# Reshaping a minibinder for a GreA/GreB-domain protein

The target is a Cytophagales protein containing the C-terminal domain of transcription elongation factor GreA/GreB: MDTTAIDKALIAIIEKRQQLNALTYEDESYDDIEDELHELEDDFIDEYGETLEDLLGDVHEEYKVDTEVLSPLSYIAQEYVDTGANELGKQFDCNHGQGVPVEVDELESKPTRLVIIPNPLRVILNVDSKNRKIVWQNEA

The starting design is a 78-residue helical minibinder: ERAERLLEELGNPDFQLTVAKGLRAVSAEKGVSFEDLLERFVARYRRTKEWAKKNGYTKEEKAALKAEAFPTYLAEVQ

This is the structural model for those sequences.
Amino acid sequence: MDTTAIDKALIAIIEKRQQLNALTYEDESYDDIEDELHELEDDFIDEYGETLEDLLGDVHEEYKVDTEVLSPLSYIAQEYVDTGANELGKQFDCNHGQGVPVEVDELESKPTRLVIIPNPLRVILNVDSKNRKIVWQNEA
Amino acid sequence: ERAERLLEELGNPDFQLTVAKGLRAVSAEKGVSFEDLLERFVARYRRTKEWAKKNGYTKEEKAALKAEAFPTYLAEVQ
């Protein structure tokens, strides 16, 4: 599956979220940046929402996650670390505290979270501060 | 679908799941629509965010408001 368009859309959303997070409510541009973010998110969900909901639902089912599946936008980390760039744009990683909290039977007492990271598109299961597992990734 | 969009307005996924779990329990016990309960909470939450914005609340102050919002609402609808 070609994920180039999804990657570009997610990069744009992440960059806009980073821009908004650097502002305070006193900044005159805050409302405009927030509106731009909402438009990007709406367009993303309209175009790719169903595909990503299916992907995330499959991951939840495969790992027997007993947590409600949220909007794909909720799996985007609150904070990303820039790790480089390629022809599609910026590349990212995130720390183990990022993602949607999930309950996985085999990982009983460990804090566990699912996160989407673009470029390349991948879904990561973050387990405590030590382990992470790629639970889905684009083959490219 | 509709519930996902409403939950998304709450931002933090930990908060989204807490609200969803609590309101689904109320819905099951009282026979009230989950979506109606959620829509009313989100509307209240939206007003709280606008008020914090007008008053220039810090991240810490906003977090305190958010921490009280759902427990207060939950107590009202139980």

The site combines charged side chains with nonpolar patches. Binder helix 1 lies beside the target's Glu41, Glu53 and Leu73. Helix 2 crosses the target loops carrying Glu68, Leu70 and Pro101, while helices 3 and 4 approach target Tyr25.

Structures and outcomes alike are computed, with a predicted interface rather than an assay deciding each verdict. Each step mutates the parent, meaning the best design so far, and is compared with it.

## Helix 2 and the target's Glu68

Is p.Arg24Glu an upgrade? No, it is a predicted downgrade. In the parent, Arg24 on helix 2 forms a salt bridge with target Glu68. With glutamate there, the binder can no longer be placed on the target with confidence. Setting one acid opposite another plausibly turns attraction into repulsion, though there is no reliable structure to confirm it. The parent stays.

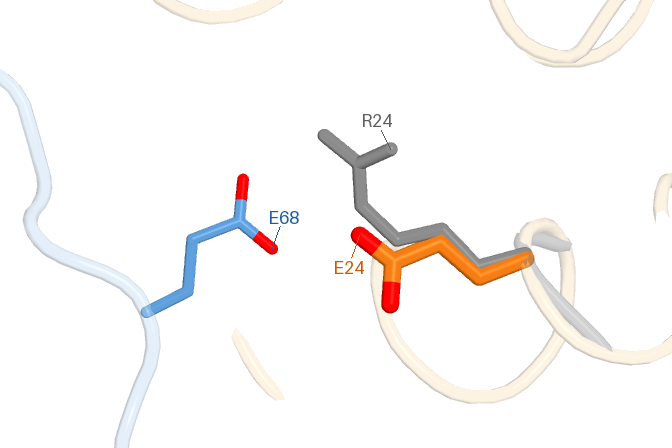
Binder p.Arg24Glu is overlaid on the parent's pose near target Glu68, with the old side chain gray, the new one orange and the target's residues blue. Here and below, any dashes link polar atoms that lie close in one sampled model; a bond that most other predictions lack is treated as absent in the text.

Does p.Arg24Phe tend to improve or spoil binding? It tends to spoil it in the prediction, and again the binder's placement is uncertain. Phenylalanine is uncharged, so repulsion cannot explain both results. What the two mutations share is the removal of a positive partner for target Glu68, which suggests that the salt bridge helps seat the binder. Arg24 is kept.

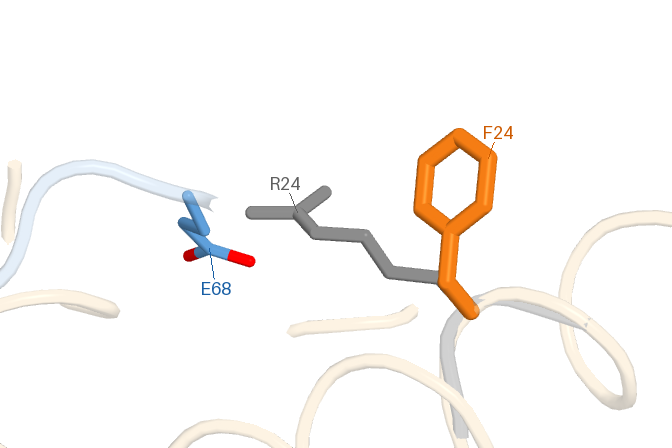
Binder p.Arg24Phe is overlaid on the parent's pose beside target Glu68.

## The faces of helices 1 and 4

Which direction does binding move with p.Glu8Tyr? Upward, and by a large predicted margin. Glu8 on binder helix 1 rests against target Leu73 but holds its negative charge near target Glu41. Tyr8 keeps the Leu73 contact, lies against Glu41 and hydrogen-bonds to both Glu41 and target Arg17. Tyrosine probably suits this mixed patch because it removes the repulsion, offers a ring for packing and has a hydroxyl that can donate and accept hydrogen bonds. This variant becomes the parent.

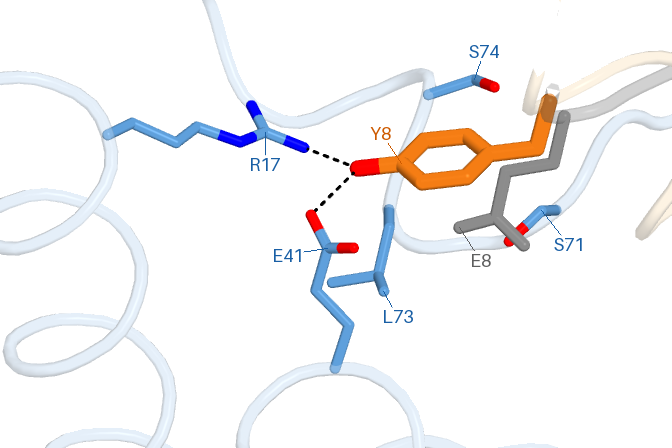
Binder p.Glu8Tyr is shown with target Arg17, Glu41, Ser71, Leu73 and Ser74.

Does the p.Lys62Ala variant bind more tightly than the parent? Yes, it is predicted to. Lys62 on binder helix 4 touches target Tyr25 in the starting design but has no stable partner in the current parent. Ala62 settles against that ring. Elsewhere, binder Lys49 gains a salt bridge to target Glu34, and binder Lys59 gains hydrogen bonds to the target backbone at Asn21 and Leu23. A smaller side chain may let this whole face sit more snugly. Ala62 is carried forward.

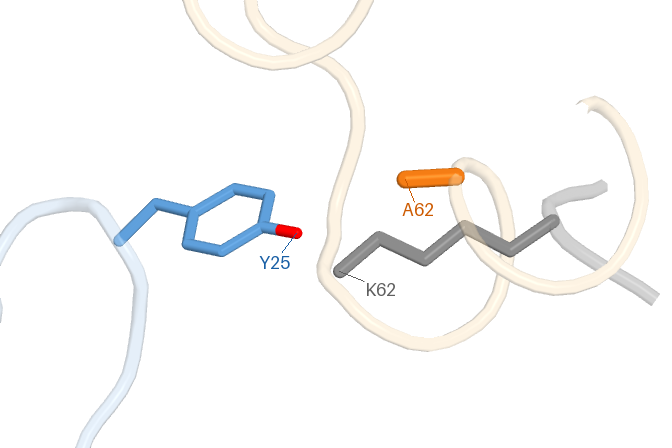
Binder p.Lys62Ala is shown with target Tyr25.

## Along helices 1 and 2

Is p.Leu17Tyr an upgrade? No, it is modelled as a downgrade. Leu17 on binder helix 2 nestles among target Thr67, Leu70 and Pro101. Tyrosine loses Leu70 and hydrogen-bonds to target Glu103, which also gains a salt bridge from binder Lys21. Meanwhile, binder Ala62 comes away from target Tyr25. The new polar contacts apparently do not repay the lost packing, and Leu17 stays.

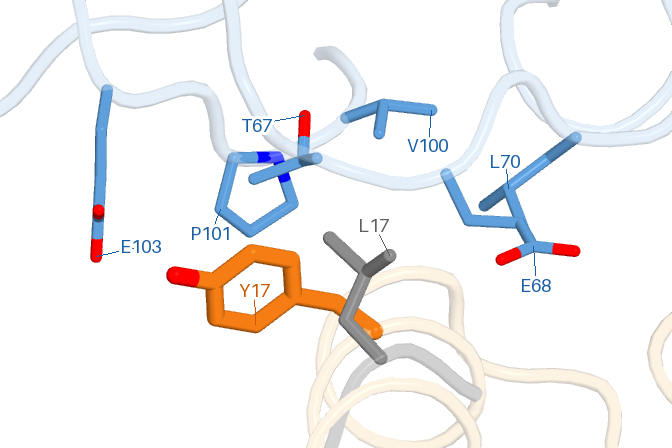
Binder p.Leu17Tyr is shown with target Thr67, Leu70, Pro101 and Glu103.

Would p.Glu1Ser tend to improve or spoil predicted binding? It seems to do neither. The binder's first residue only grazes target Glu53, whether it is glutamate or serine. Removing a negative charge so loosely engaged probably changes little, and the parent is retained.

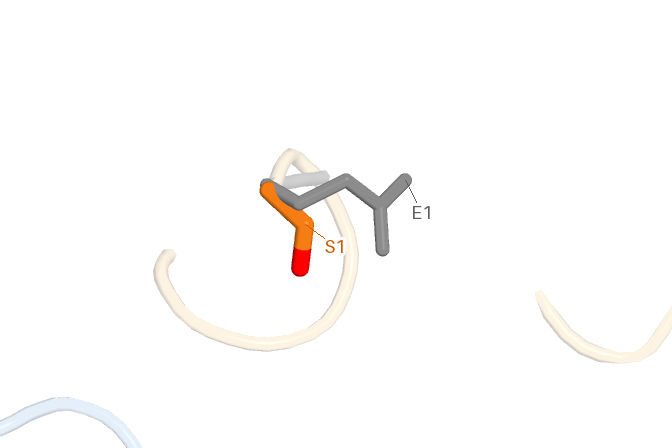
Binder p.Glu1Ser is shown with no target residue near enough to draw.

Which way does binding move with p.Glu1Ser + p.Glu4Arg? Upward, by prediction. Glu4 on binder helix 1 lies against target Glu53, Leu70 and Ser71, putting acid beside acid. Arg4 keeps that packing, forms a salt bridge with Glu53, and both touches target Val69 and hydrogen-bonds to its backbone. Binder Ser1 now makes a backbone hydrogen bond with Glu53.

Since Ser1 alone changes little, the charge reversal is an appealing explanation. Arg4 is not tested alone, however, so the gain belongs to the pair. Both mutations enter the parent.

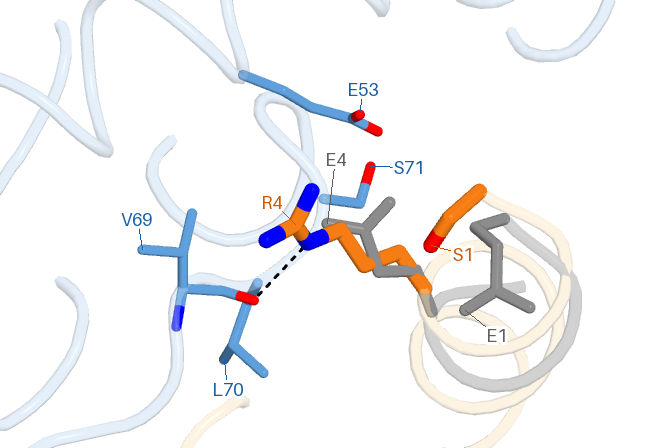
Binder p.Glu1Ser + p.Glu4Arg is shown with target Glu53, Val69, Leu70 and Ser71.

Does the p.Leu7Arg variant hold the target more tightly than the parent does? No, less tightly in the model. Leu7 on binder helix 1 only brushes target Glu68 and Leu70. Arginine makes a salt bridge with Glu68, but binder Ser1 loses its hydrogen bond to target Glu53. Glu68 already pairs with binder Arg24, so another arginine may add little while disturbing the start of the helix. Leu7 remains.

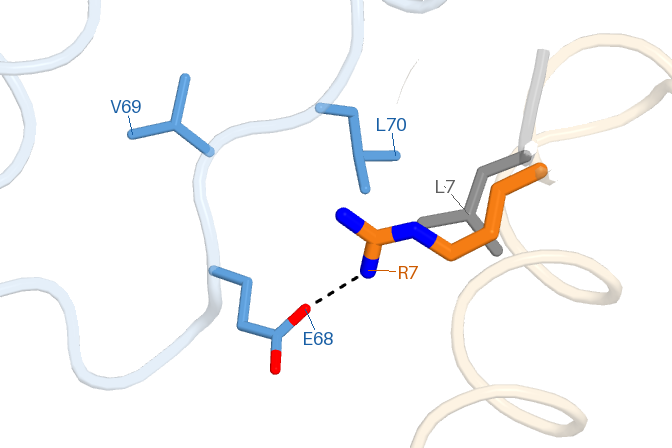
Binder p.Leu7Arg is shown with target Glu68, Val69 and Leu70.

Is p.Asp14Glu an upgrade? No, more of a predicted sidegrade. On binder helix 2, either acid rests on target Pro101 and forms a salt bridge with target Arg113. The site seems to accommodate the extra methylene without benefiting from it, so the parent keeps Asp14.

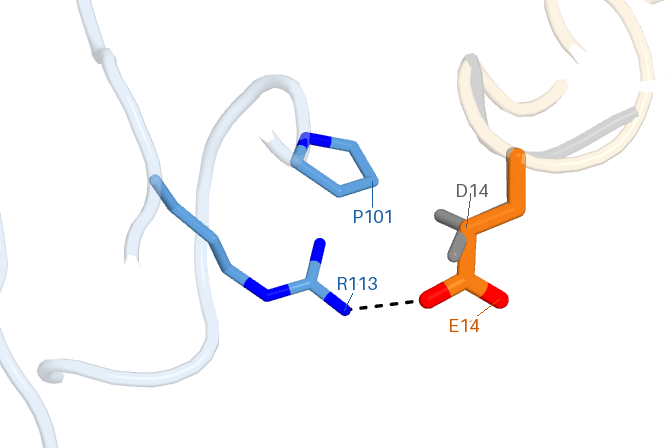
Binder p.Asp14Glu is shown with target Pro101 and Arg113.

Is p.Ala28Glu expected to improve or spoil binding? It seems to do neither. Position 28 on binder helix 2 makes no lasting contact with the target as alanine or as glutamate. The added charge presumably stays clear of the target's acids, and the mutation is not adopted.

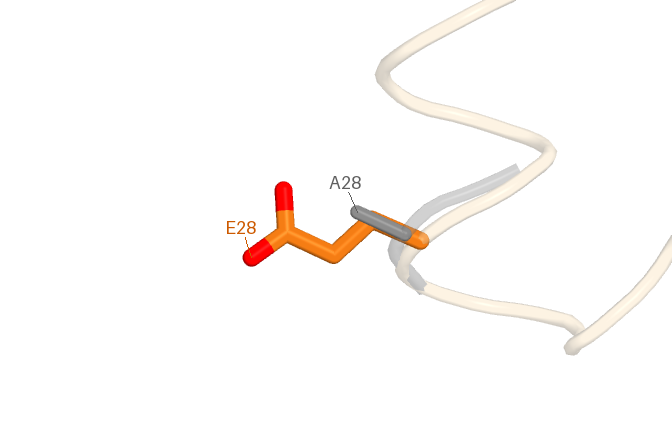
Binder p.Ala28Glu appears without target residues, none being close enough to draw.

Which direction does predicted binding move with p.Leu17Trp? Downward. Like tyrosine at this position, tryptophan keeps target Thr67 and Pro101 but loses Leu70. The hydrogen bond from binder Ser1 to target Glu53 also disappears, as does the contact of binder Pro13 with Pro101. Together, the two aromatic variants suggest that this hollow fits a branched aliphatic side chain better than a broad, rigid ring. Leu17 is kept.

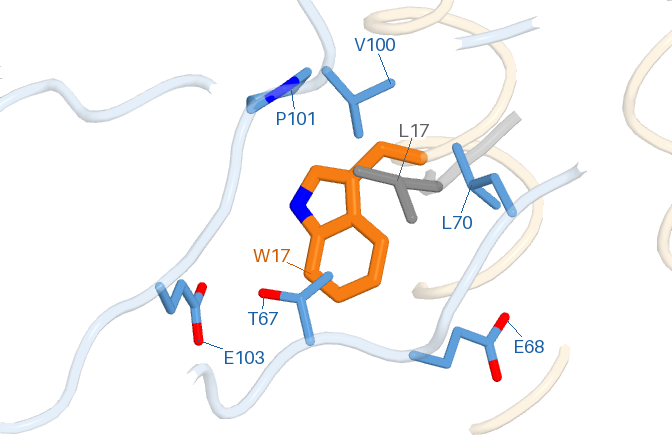
Binder p.Leu17Trp is shown with target Thr67, Leu70, Val100 and Pro101.

## The Tyr25 loop and the margins of the site

Does the p.Lys49Arg variant bind more tightly than the parent? No, about as tightly, according to the prediction. Lys49 on binder helix 3 pairs with target Glu34, whereas arginine gives up that salt bridge and merely skims target Tyr25. The bridge may be worth little, as is common for charge pairs exposed to water. Lys49 stays.

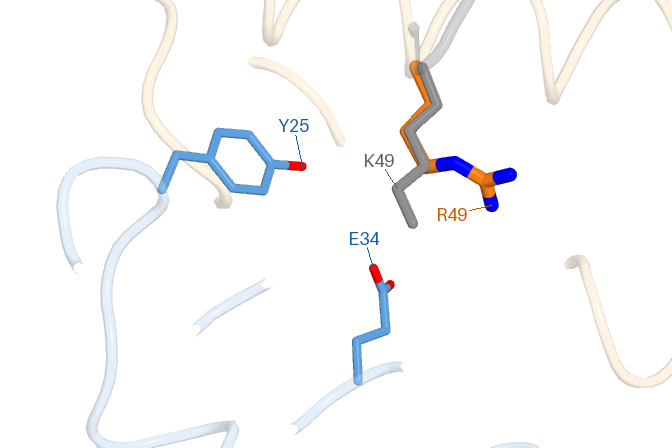
Binder p.Lys49Arg is shown with target Tyr25 and Glu34.

Is p.Asn12Gln an upgrade? No, it is computed to be a sidegrade. In this binder loop, either amide makes only glancing contact with target Gln78. Binder Pro13 slips off target Pro101 at no evident cost. The longer side chain finds no new partner, and the parent is unchanged.

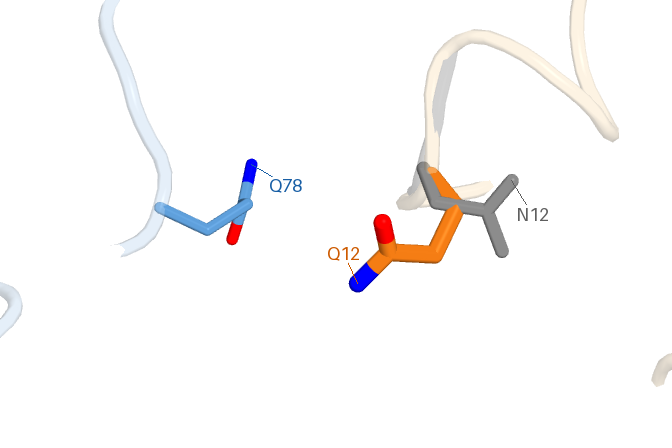
Binder p.Asn12Gln is shown with target Gln78.

Does p.Glu29Arg tend to improve or spoil modelled binding? Apparently neither. Position 29 on binder helix 2 has no consistent target partner with either charge, and the loss of packing between binder Arg5 and target Ile45 is tolerated. Adding positive charge without a partner seems to bring no benefit, even against this acidic target. Glu29 remains.

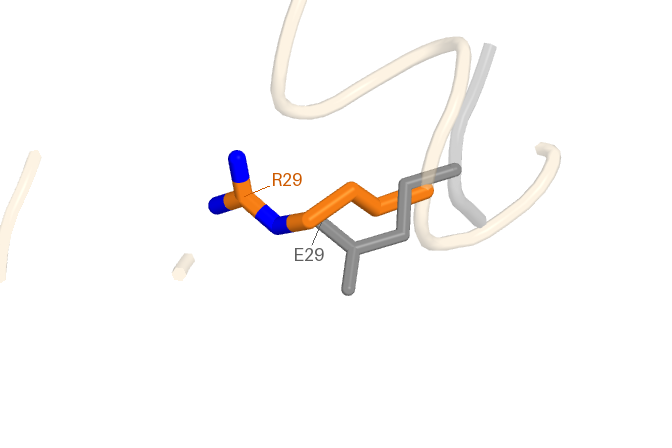
Binder p.Glu29Arg is shown with no target residue within drawing range.

Where does binding move with p.Tyr57Lys + p.Lys66Gln? Nowhere; the prediction stays flat. Binder loop position 57 only brushes target Tyr25 before and after, and position 66 on helix 4 has no stable target contact in either form. Both look peripheral, although a joint test cannot exclude effects that cancel. Neither mutation is carried forward.

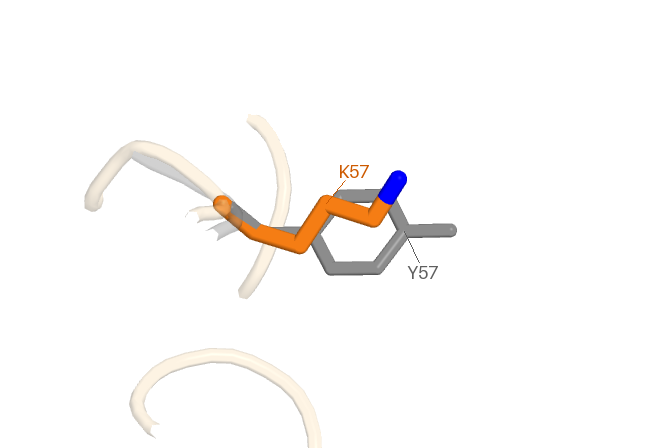
Binder p.Tyr57Lys is shown with no target residue close enough to include.

Does the p.Lys59Phe variant bind more tightly than the parent? No, it is predicted to bind less tightly. Lys59 on binder helix 4 lies along target Tyr25 and Tyr30 and hydrogen-bonds to the backbone of target Asn21 and Leu23. Phenylalanine's ring cannot donate those bonds and finds no steady contact of its own.

The losses spread: binder Arg5, Pro13 and Lys49 part from target Ile45, Pro101 and Glu34, respectively. Lysine, with its flexible stem and charged tip, probably anchors this end of the binder, and it is retained.

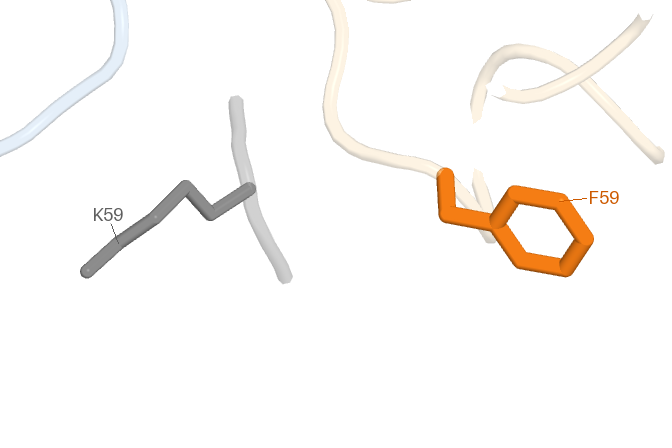
Binder p.Lys59Phe is shown with the parent overlaid on the variant's pose and no target residue near enough to draw.

## Charge pairs on helices 1 and 2

Is p.Arg5Lys an upgrade? No, more of a sidegrade in the model. Arg5 on binder helix 1 leans on target Ile45 and pairs with target Asp46, while lysine pairs with target Asp42 instead. This acidic stretch seems to offer either positive side chain a comparable partner. The parent keeps Arg5.

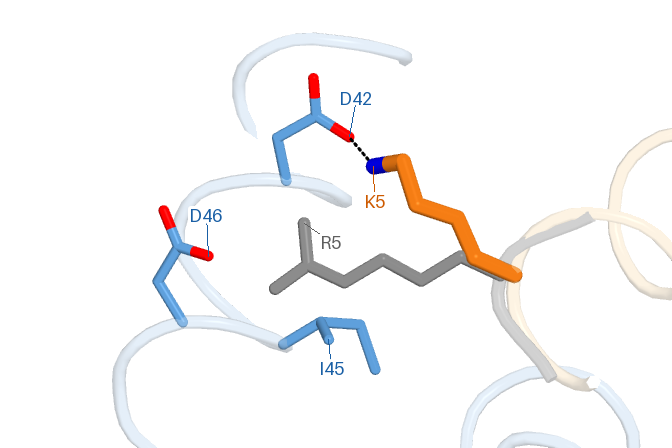
Binder p.Arg5Lys is shown with target Asp42, Ile45 and Asp46.

Would p.Asp14Trp be expected to improve or spoil binding? It seems to do neither. Tryptophan forfeits the salt bridge to target Arg113 and scarcely reaches target Pro101, with which binder Pro13 also loses contact. The contacts alone do not explain why these losses are tolerated, though they may contribute little to begin with. Asp14 stays.

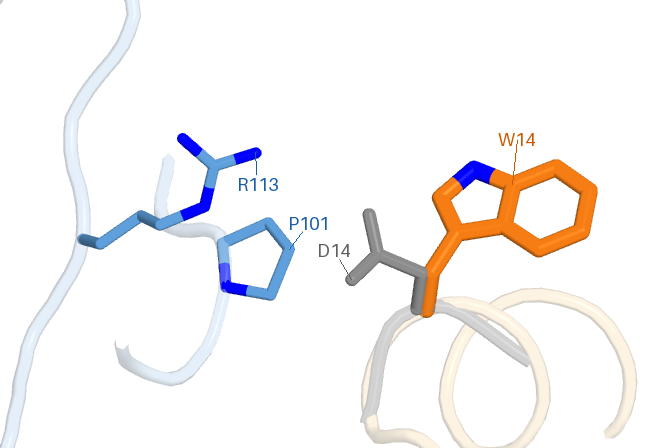
Binder p.Asp14Trp is shown with target Pro101 and Arg113.

Which direction does binding move with p.Asp14Met? Nowhere; predicted binding stays level. Methionine preserves the packing against target Pro101 but cannot form a salt bridge with target Arg113, and binder Pro13 again leaves Pro101. With acidic, aromatic and flexible nonpolar replacements all faring alike, the bridge at position 14 appears dispensable. The parent stands.

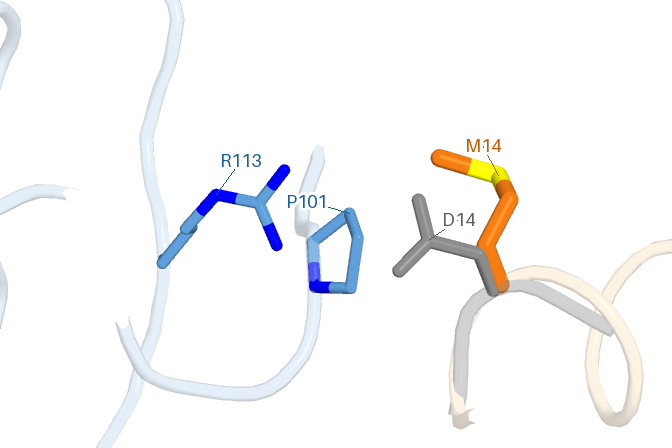
Binder p.Asp14Met is shown with target Pro101 and Arg113.

## The whole interface

The best design of the series carries p.Glu1Ser + p.Glu4Arg + p.Glu8Tyr + p.Lys62Ala. Its interface is confidently predicted, and its computed ranking is far above that of the starting design.

Its sequence is: SRARRLLYELGNPDFQLTVAKGLRAVSAEKGVSFEDLLERFVARYRRTKEWAKKNGYTKEEAAALKAEAFPTYLAEVQ

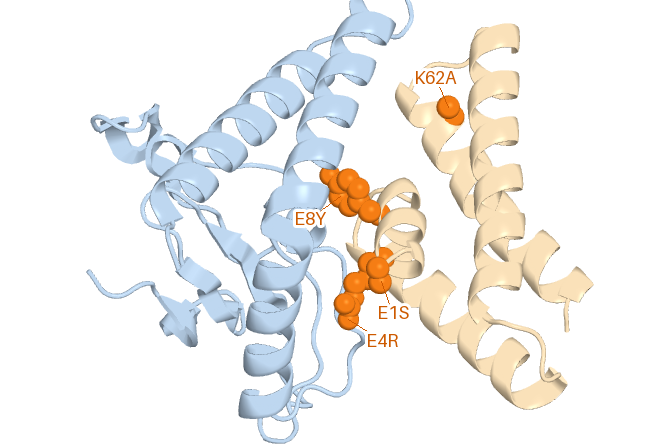
The final complex is shown with the target pale blue, the binder pale orange and the side chains that differ from the start as orange spheres.

On binder helix 1, the predictions favor side chains that complement the target's acids. Tyrosine at position 8 gives the largest gain, packing against target Leu73 while hydrogen-bonding to target Arg17 and Glu41. Arginine at position 4, together with serine at position 1, suits target Glu53. Position 5 accepts arginine or lysine.

On helix 2, they favor leucine at position 17, fitted among target Thr67, Leu70 and Pro101, and a positively charged arginine at position 24 opposite target Glu68. On helix 4, they favor lysine at position 59 to bond with the target's loop backbone, and a small alanine at position 62 against target Tyr25. Binder positions 12, 14, 28, 29, 49, 57 and 66 tolerate the replacements tried, even where a salt bridge is lost.

The predictions disfavor acids facing target Glu41 or Glu68, and probably Glu53. They also disfavor aromatic rings at binder positions 17, 24 and 59, and an extra arginine at position 7. A new hydrogen bond or salt bridge looks most promising here when it leaves the existing contacts intact.